# A nanobody on the strands of a small heat shock protein domain

A lone tyrosine stood out among the largely aliphatic side chains of the binding site. It belonged to an SHSP (small heat shock protein) domain-containing protein, the target against which a nanobody was varied by single replacements. Structures and binding outcomes alike were predictions, with no affinity measurement behind them.

Target sequence: MSEEKFLVPVAVLSEKPDAYELKVELPGIGKDEAELHVEGKTLTLKTHSKYQNPAGFRPVATEFERANYAMSADLPELADLTTLSAKLANGILTVEVKKRPETQAKKIDIQ

Starting nanobody: QVQLQESGGGLVQAGGSLRLSCAASGSTISTYDMGWYRQAPGKEREFVATISSSGFTLYADSVKGRFTISRDNAKNTVYLQMNSLKPEDTAVYYCAVTVGLRTTLTGPDAYWGQGTQVTVSS

Co-folded model of the target and the binder:
């Protein structure tokens, strides 16, 4: 059993008024090759690509390692974990989670 | 313009702990996304951890479970608690303001401090 090398993927968080959106670039990774887990407030991503060199080819001048990715995110306390969703398309994993209603801005009427 | 000053580095034996601090001045950091990056001699600067203004955190897999990023907006300071240190963690650690919460710095336009040396002996 050999350990796969894990790269930190390019990831960008966007905050919407009622949600958080995390976009993670996973080039060359199909959805069957990505595992996304949540425990408590921790979101963990790992990939397990099974790419292999075509028969008869040898690396010439570079290190050839399969690119797998790993990262972790801790969600803010008020993220509503029951609303977590994820979609992998075109090499981009998009994770969305909504905010609980108590975190949203409210107008306070002056009496 | 914000000024960043890292501190808390030093020499520590493997298995030990350090807490790095990044004190900001010139502007409040409460609305900024902040991160820690590190650079070992002869290597490129690499991502360690980042924290958004809303409390979202991202970690490199190599430090998850050992390092904790946090912020104290009242003190205008970001911290990196480093536990279970390994010789591979030896590097200069930089605090940075990031453009959005992201795992990479954008080019030389990213803003960061002078760095603090962490040396982990075996």
């Amino acid at each position: 059993m050999s350990e796969e090398k894990f790269l930190v993927p390019v990831a960008v968080l966007s905050e919407k008024p009622d949600a958080y959106e995390l976009k993670v670039e996973l080039p060359g990774i199909g959805k069957d090759e990505a595992e996304l887990h949540v425990e408590g407030k921790t979101l963990t991503l790992k990939t397990h690509s099974k790419y292999q060199n075509p028969a008869g080819f040898r690396p010439v001048a570079t290190e050839f390692e399969r690119a797998n990715y790993a990262m972790s995110a801790d969600l803010p306390e008020l993220a509503d974990l029951t609303t977590l969703s994820a979609k992998l398309a075109n090499g981009i994993l998009t994770v969305e989670v909504k905010k609980r209603p108590e975190t949203q801005a409210k107008k306070i009427d002056i009496q | 313009q914000v000024q960043l000053q890292e501190s808390g580095g030093g020499l520590v034996q493997a298995g030990g702990s350090l807490r790095l601090s990044c004190a900001a001045s010139g502007s409040t950091i409460s609305t900024y996304d902040m991160g820690w990056y590190r650079q070992a001699p002869g290597k490129e600067r690499e991502f360690v951890a980042t924290i958004s203004s809303s409390g979202f955190t991202l970690y490199a897999d190599s430090v998850k479970g050992r390092f904790t990023i946090s912020r104290d907006n009242a003190k205008n300071t970001v911290y990196l608690q480093m536990n279970s240190l390994k010789p591979e963690d030896t590097a200069v650690y930089y605090c940075a303001v990031t453009v959005g919460l992201r795992t990479t710095l954008t080019g030389p336009d990213a803003y960061w401090g002078q760095g603090t040396q962490v040396t982990v002996s075996s």

Residues were numbered sequentially along each chain, without an antibody numbering scheme. In the starting model the tyrosine, target Y20, lay against F56 of the binder's CDR2. This region also made backbone hydrogen bonds with target S72 and D74, while CDR3 did so with target A11 and L13. From the binder's framework, F47 touched target V8, D61 touched target A70, and K64 lay against target S72 and formed a salt bridge with target D74. Each mutant was made from the best design so far, the incumbent, and compared with it.

## CDR3 along the target's N-terminal segment

The replacement of T by I at position 103, in CDR3, was predicted to weaken binding greatly. The threonine had rested on target V8 and hydrogen-bonded to the backbone of target P9 and A11, besides pairing its own backbone with A11. The mutant could not be placed with confidence. Isoleucine kept the branched shape but lacked the hydroxyl, so lost hydrogen bonding was a likely cause.

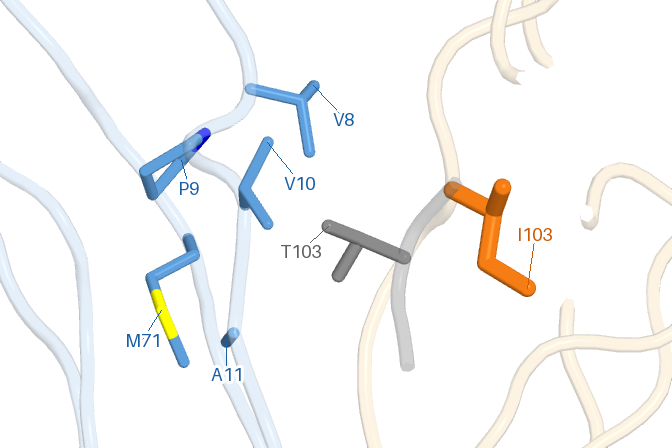
T to I at binder position 103, with the old side chain gray, the new one orange, and target residues including V8, P9 and A11 blue. Dashes in these pictures mark polar contacts in a single prediction; only those that persist from model to model count as bonds in the text.

## The CDR2 face

With F to N at position 56, the mutant scored far below the incumbent. The phenylalanine ring had covered a patch formed by target L13, Y20, A73, L75 and P76. No reliable pose emerged for the mutant, and a small polar amide was presumably a poor substitute on so nonpolar a surface.

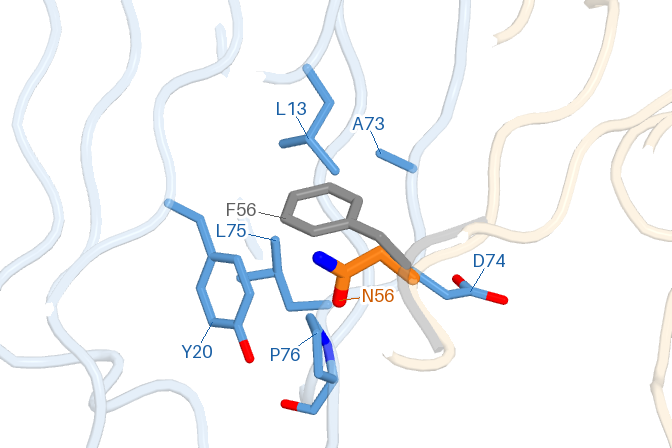
F to N at binder position 56, overlaid on the earlier pose among target L13, Y20, A73, L75 and P76.

L to V at position 58 was predicted to bind worse. The leucine had lain against target M71 and A73, whereas the mutant's position on the target was uncertain. Valine, also nonpolar but a carbon shorter, may have matched the shape of that surface less well.

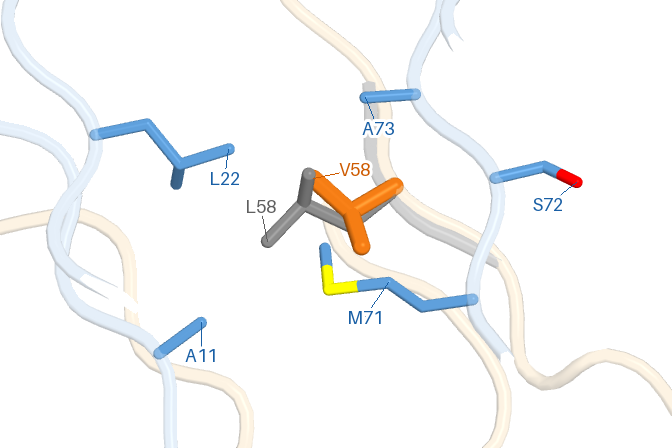
L to V at binder position 58, near target L22, M71 and A73.

The calculation strongly disfavored T to P at position 57. The threonine had shared a backbone hydrogen bond with target D74, and the mutant yielded no dependable complex. Proline, with no amide hydrogen and a ring that restricts the main chain, probably disrupted this strand-like pairing.

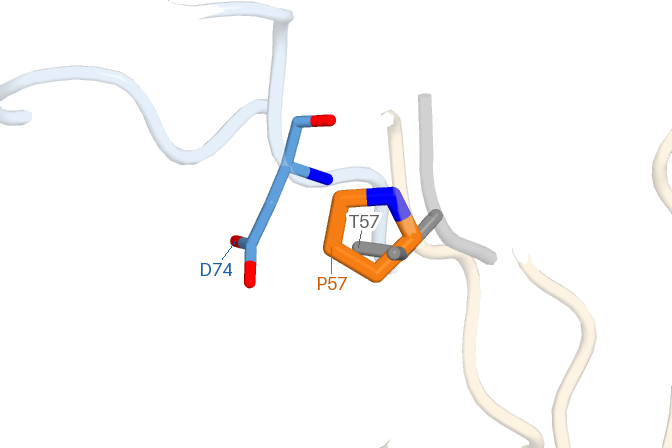
T to P at binder position 57, superimposed on the earlier pose beside target D74.

S to R at position 54 was predicted to bind much more weakly. The serine had hydrogen-bonded to target E15. Although arginine could in principle have formed a salt bridge there, no trustworthy arrangement was found. Its long side chain may have been unable to fit where a short hydroxyl group had served.

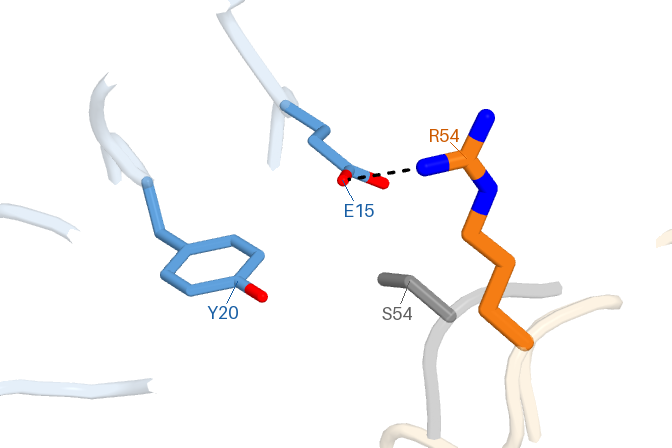
S to R at binder position 54, with target E15 and Y20.

## The CDR3 stretch from position 101 to 104

The mutant carrying R to Y at position 102 scored below the incumbent. The arginine had only grazed target A11 and V12, and the tyrosine's contacts could not be established. Such light contact did not explain the loss.

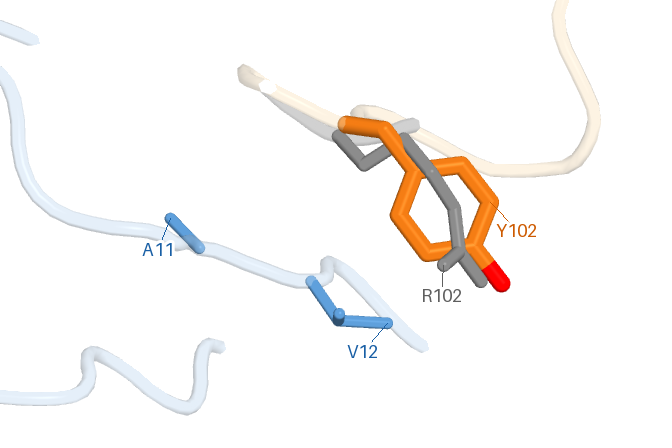
R to Y at binder position 102, beside target A11 and V12.

T to E at position 104 left predicted binding about the same, and the incumbent was retained. Threonine and glutamate both leaned on target V10. The carbon atoms of either side chain apparently sufficed for this contact, and the added charge found no modelled partner.

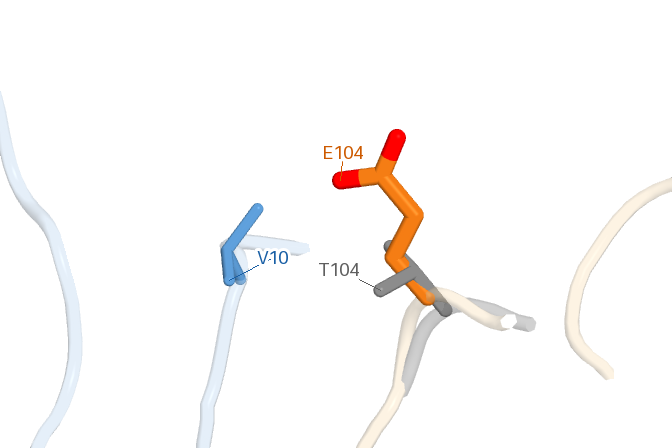
T to E at binder position 104, next to target V10.

The same replacement one residue earlier, T to E at position 103, was predicted to bind far worse. Where threonine had met target V8 and the backbone of target P9 and A11, the mutant had no well-defined pose. Glutamate was polar but, like isoleucine, was larger than threonine and could not donate a side-chain hydrogen bond. Together the two mutants suggested a need for a compact donor.

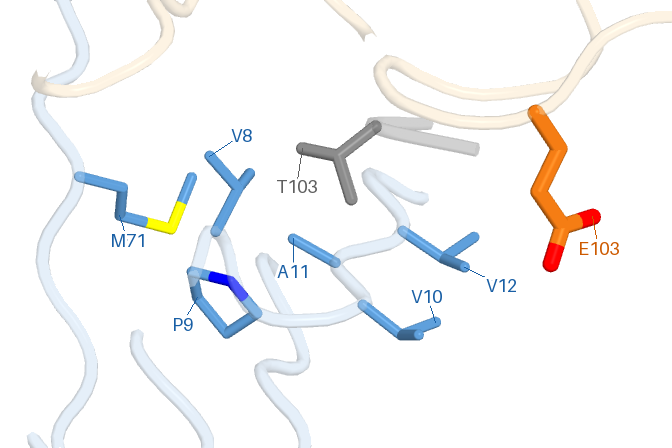
T to E at binder position 103, laid over the earlier pose near target V8, P9, V10 and A11.

L to Y at position 101 was heavily disfavored by the calculation. The leucine had engaged target L13 through both side-chain packing and a backbone hydrogen bond. The mutant's placement was unresolved, but the larger, stiffer ring may have kept the two main chains from pairing.

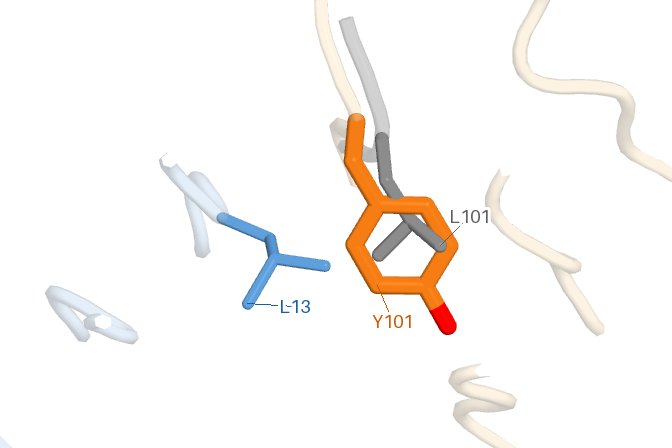
L to Y at binder position 101, opposite target L13.

## CDR2 side chains around target L13 and Y20

F to Y at position 56 was predicted to weaken binding sharply. Only a hydroxyl had been added to the ring that lay on target L13, Y20, A73, L75 and P76, yet the complex could no longer be modelled reliably. The patch may have offered that group neither room nor a partner. As with asparagine, the result pointed to a preference for a wholly nonpolar side chain.

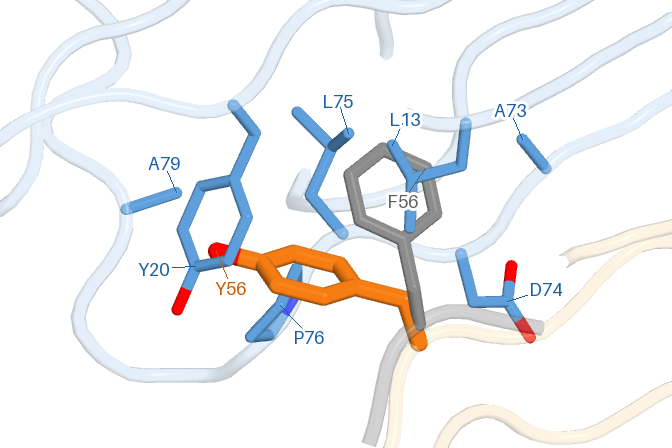
F to Y at binder position 56, surrounded by target L13, Y20, L75, P76 and A79.

With S to L at position 54, the nanobody was predicted to bind more weakly. Leucine could not reproduce the serine's hydrogen bond to target E15, and its own contacts remained uncertain. The loss was smaller than with arginine, but again suggested that a small polar residue suited this spot.

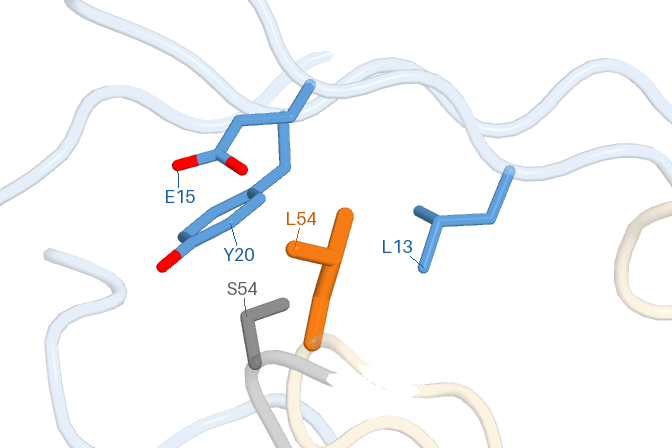
S to L at binder position 54, near target L13, E15 and Y20.

L to F at position 58 scored below the incumbent. The leucine's packing against target M71 and A73 gave way to a model too uncertain to interpret. Since both a smaller and a larger nonpolar residue had lost ground, shape seemed to matter here beyond hydrophobicity alone.

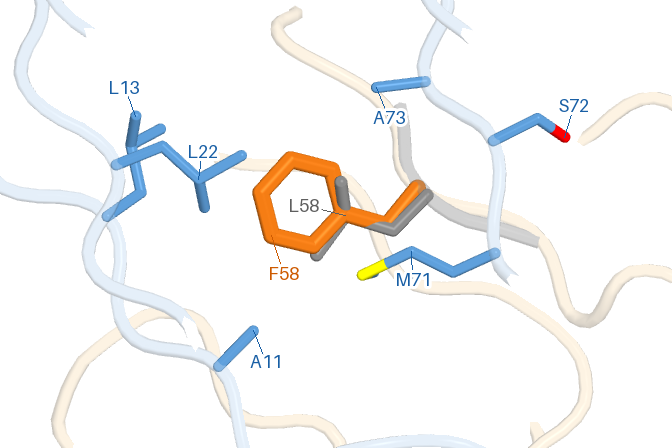
L to F at binder position 58, with target L13, L22, M71 and A73.

## The flanks of CDR3 and CDR2

L to P at position 105, in CDR3, was predicted to bind better, and this mutant became the incumbent. Neither residue made lasting contact with the target, so contacts did not account for the gain. Proline might have stiffened the loop beside binder residues 101 to 104, although that remained conjecture.

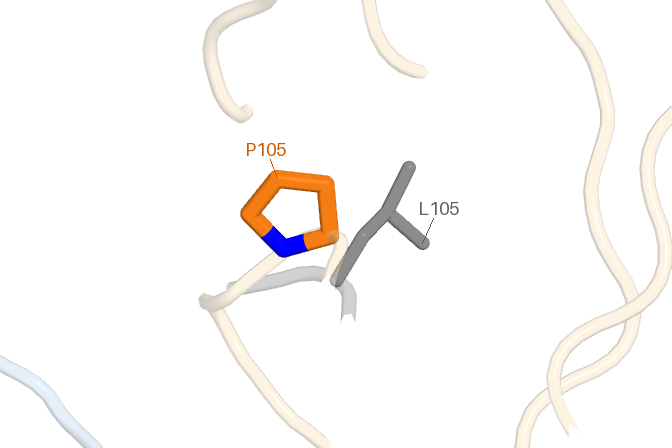
L to P at binder position 105, with no target residue near enough to be drawn.

Added to that design, S to Y at position 53 in CDR2 was predicted to strengthen binding and was carried forward. The serine had scarcely reached target E15, whereas the tyrosine lay against it and formed a hydrogen bond with it. Binder T57 also gained a hydrogen bond to the backbone of target D74. The longer side chain plausibly helped by bringing both a packing surface and a donor within reach of the glutamate.

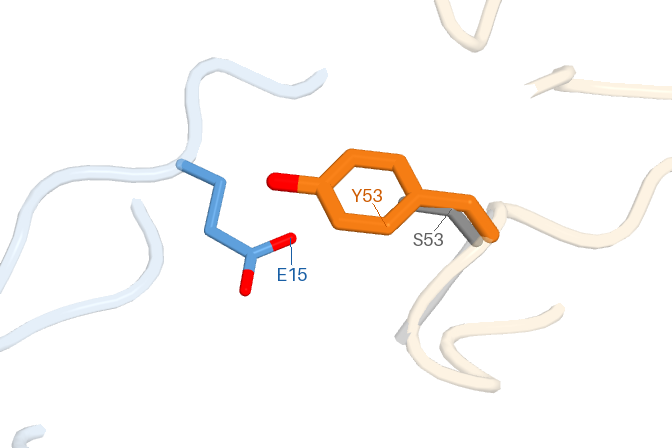
S to Y at binder position 53, beside target E15.

## CDR2 between target E15 and S72

S to D at position 54 scored far below the incumbent, which now held Y53 and P105. The serine had hydrogen-bonded to target E15, and the mutant settled into no credible pose. Aspartate would have exchanged a donor for a negative charge next to a carboxylate, probably adding repulsion. All three replacements tried here had removed a small hydroxyl-bearing residue, and all were disfavored.

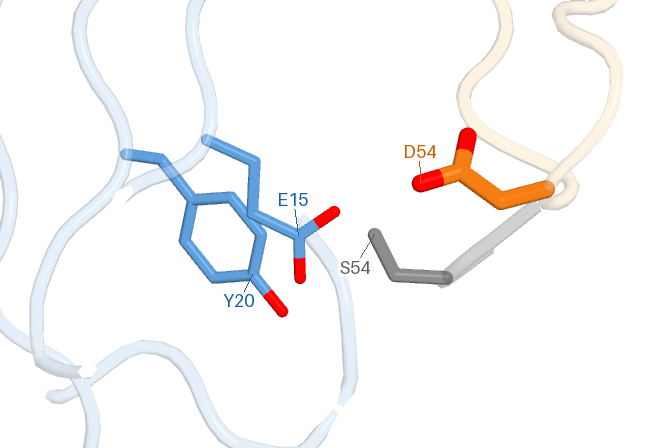
S to D at binder position 54, with target E15 and Y20.

T to I at position 57 was predicted to bind much more tightly, giving a new incumbent. Isoleucine gave up the threonine's recently gained hydrogen bond to target D74, but kept the backbone pairing and added packing against that residue. Unlike proline, it retained an amide hydrogen and suited an extended chain, and its larger nonpolar surface probably supplied the gain. The same exchange had been strongly disfavored at binder position 103, so the worth of a threonine hydroxyl evidently depended on its surroundings.

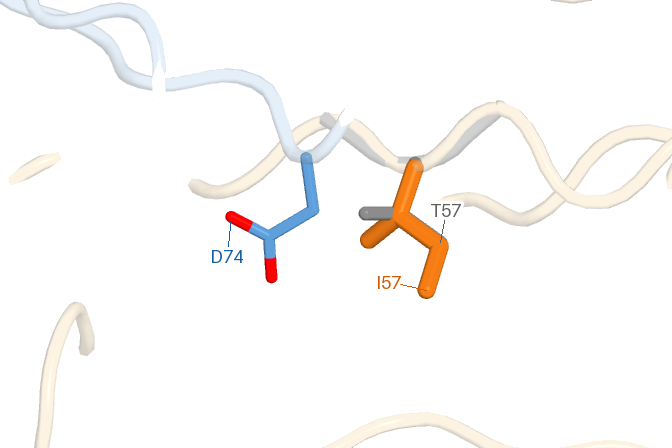
T to I at binder position 57, alongside target D74.

G to D at position 55 scored about level with the incumbent and was not kept. Glycine had brushed target D74 and P76, and aspartate made similarly faint contact with these and with target L75. The position seemed too loosely engaged for the new charge to matter much.

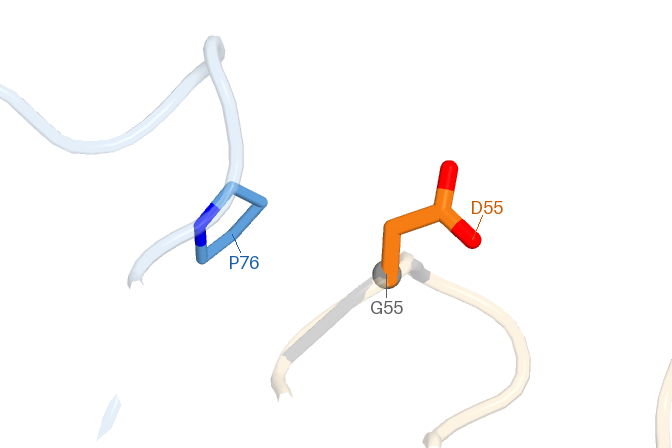
G to D at binder position 55, near target P76.

Y to T at position 59 made no appreciable difference to predicted binding, and the tyrosine stayed. Both residues formed the same backbone hydrogen bond with target S72. The position apparently contributed through its main chain, with little need for the aromatic ring.

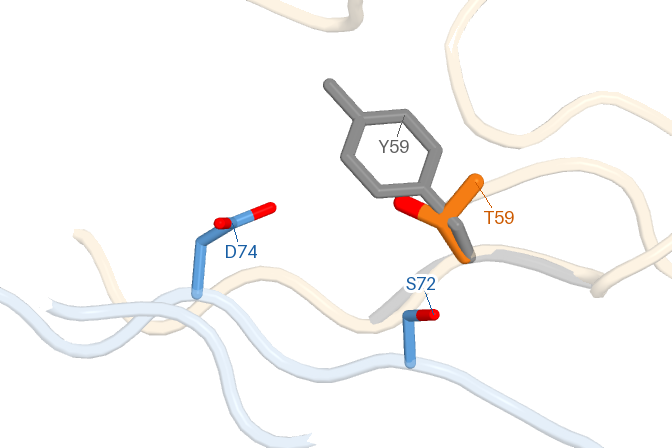
Y to T at binder position 59, with target S72 and D74.

## The interface as a whole

The best design combined S to Y at position 53, T to I at position 57 and L to P at position 105. It was predicted to bind far better than the starting nanobody, and its interface was modelled with confidence.

Final nanobody: QVQLQESGGGLVQAGGSLRLSCAASGSTISTYDMGWYRQAPGKEREFVATISYSGFILYADSVKGRFTISRDNAKNTVYLQMNSLKPEDTAVYYCAVTVGLRTTPTGPDAYWGQGTQVTVSS

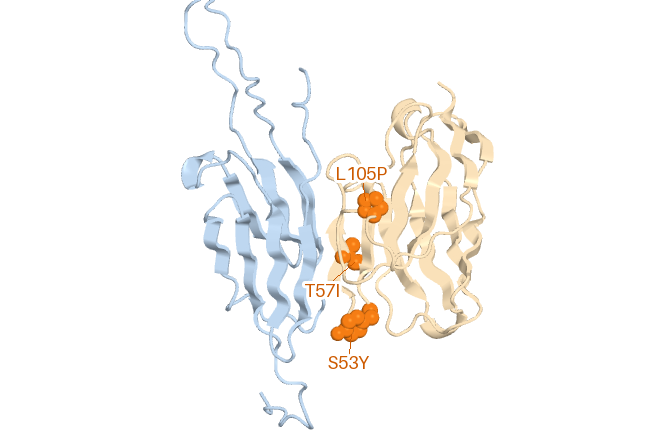
The final complex, with the target pale blue, the binder pale orange and the side chains that differ from the start as orange spheres.

Some contacts had shifted along the way. Binder Y53 still lay against target E15, but their hydrogen bond was absent from the final model, as were the salt bridge from binder K64 to target D74 and the packing of binder F56 on target A73. Binder L58 now also reached target L22, and binder R102 rested on target V12.

The predictions favored a binder that paired its backbone with two target strands, through positions 57 and 59 to target D74 and S72, and through positions 101 and 103 to target L13 and A11. On that base they favored closely fitting nonpolar side chains, namely phenylalanine at binder position 56 and leucine at 58 and 101, together with small hydroxyl donors, serine at 54 and threonine at 103. Gains came with tyrosine at 53 against target E15 and isoleucine at 57 against target D74. Proline at 105 and arginine at 102 were also preferred, for reasons the contacts left unclear, while positions 55, 59 and 104 each tolerated the one replacement tried.

The calculations argued against proline in the paired backbone at binder position 57, polar groups at 56, a change of size at 58, a bulky ring at 101, and loss of the small donor at 54 or 103, even for a residue whose charge looked complementary.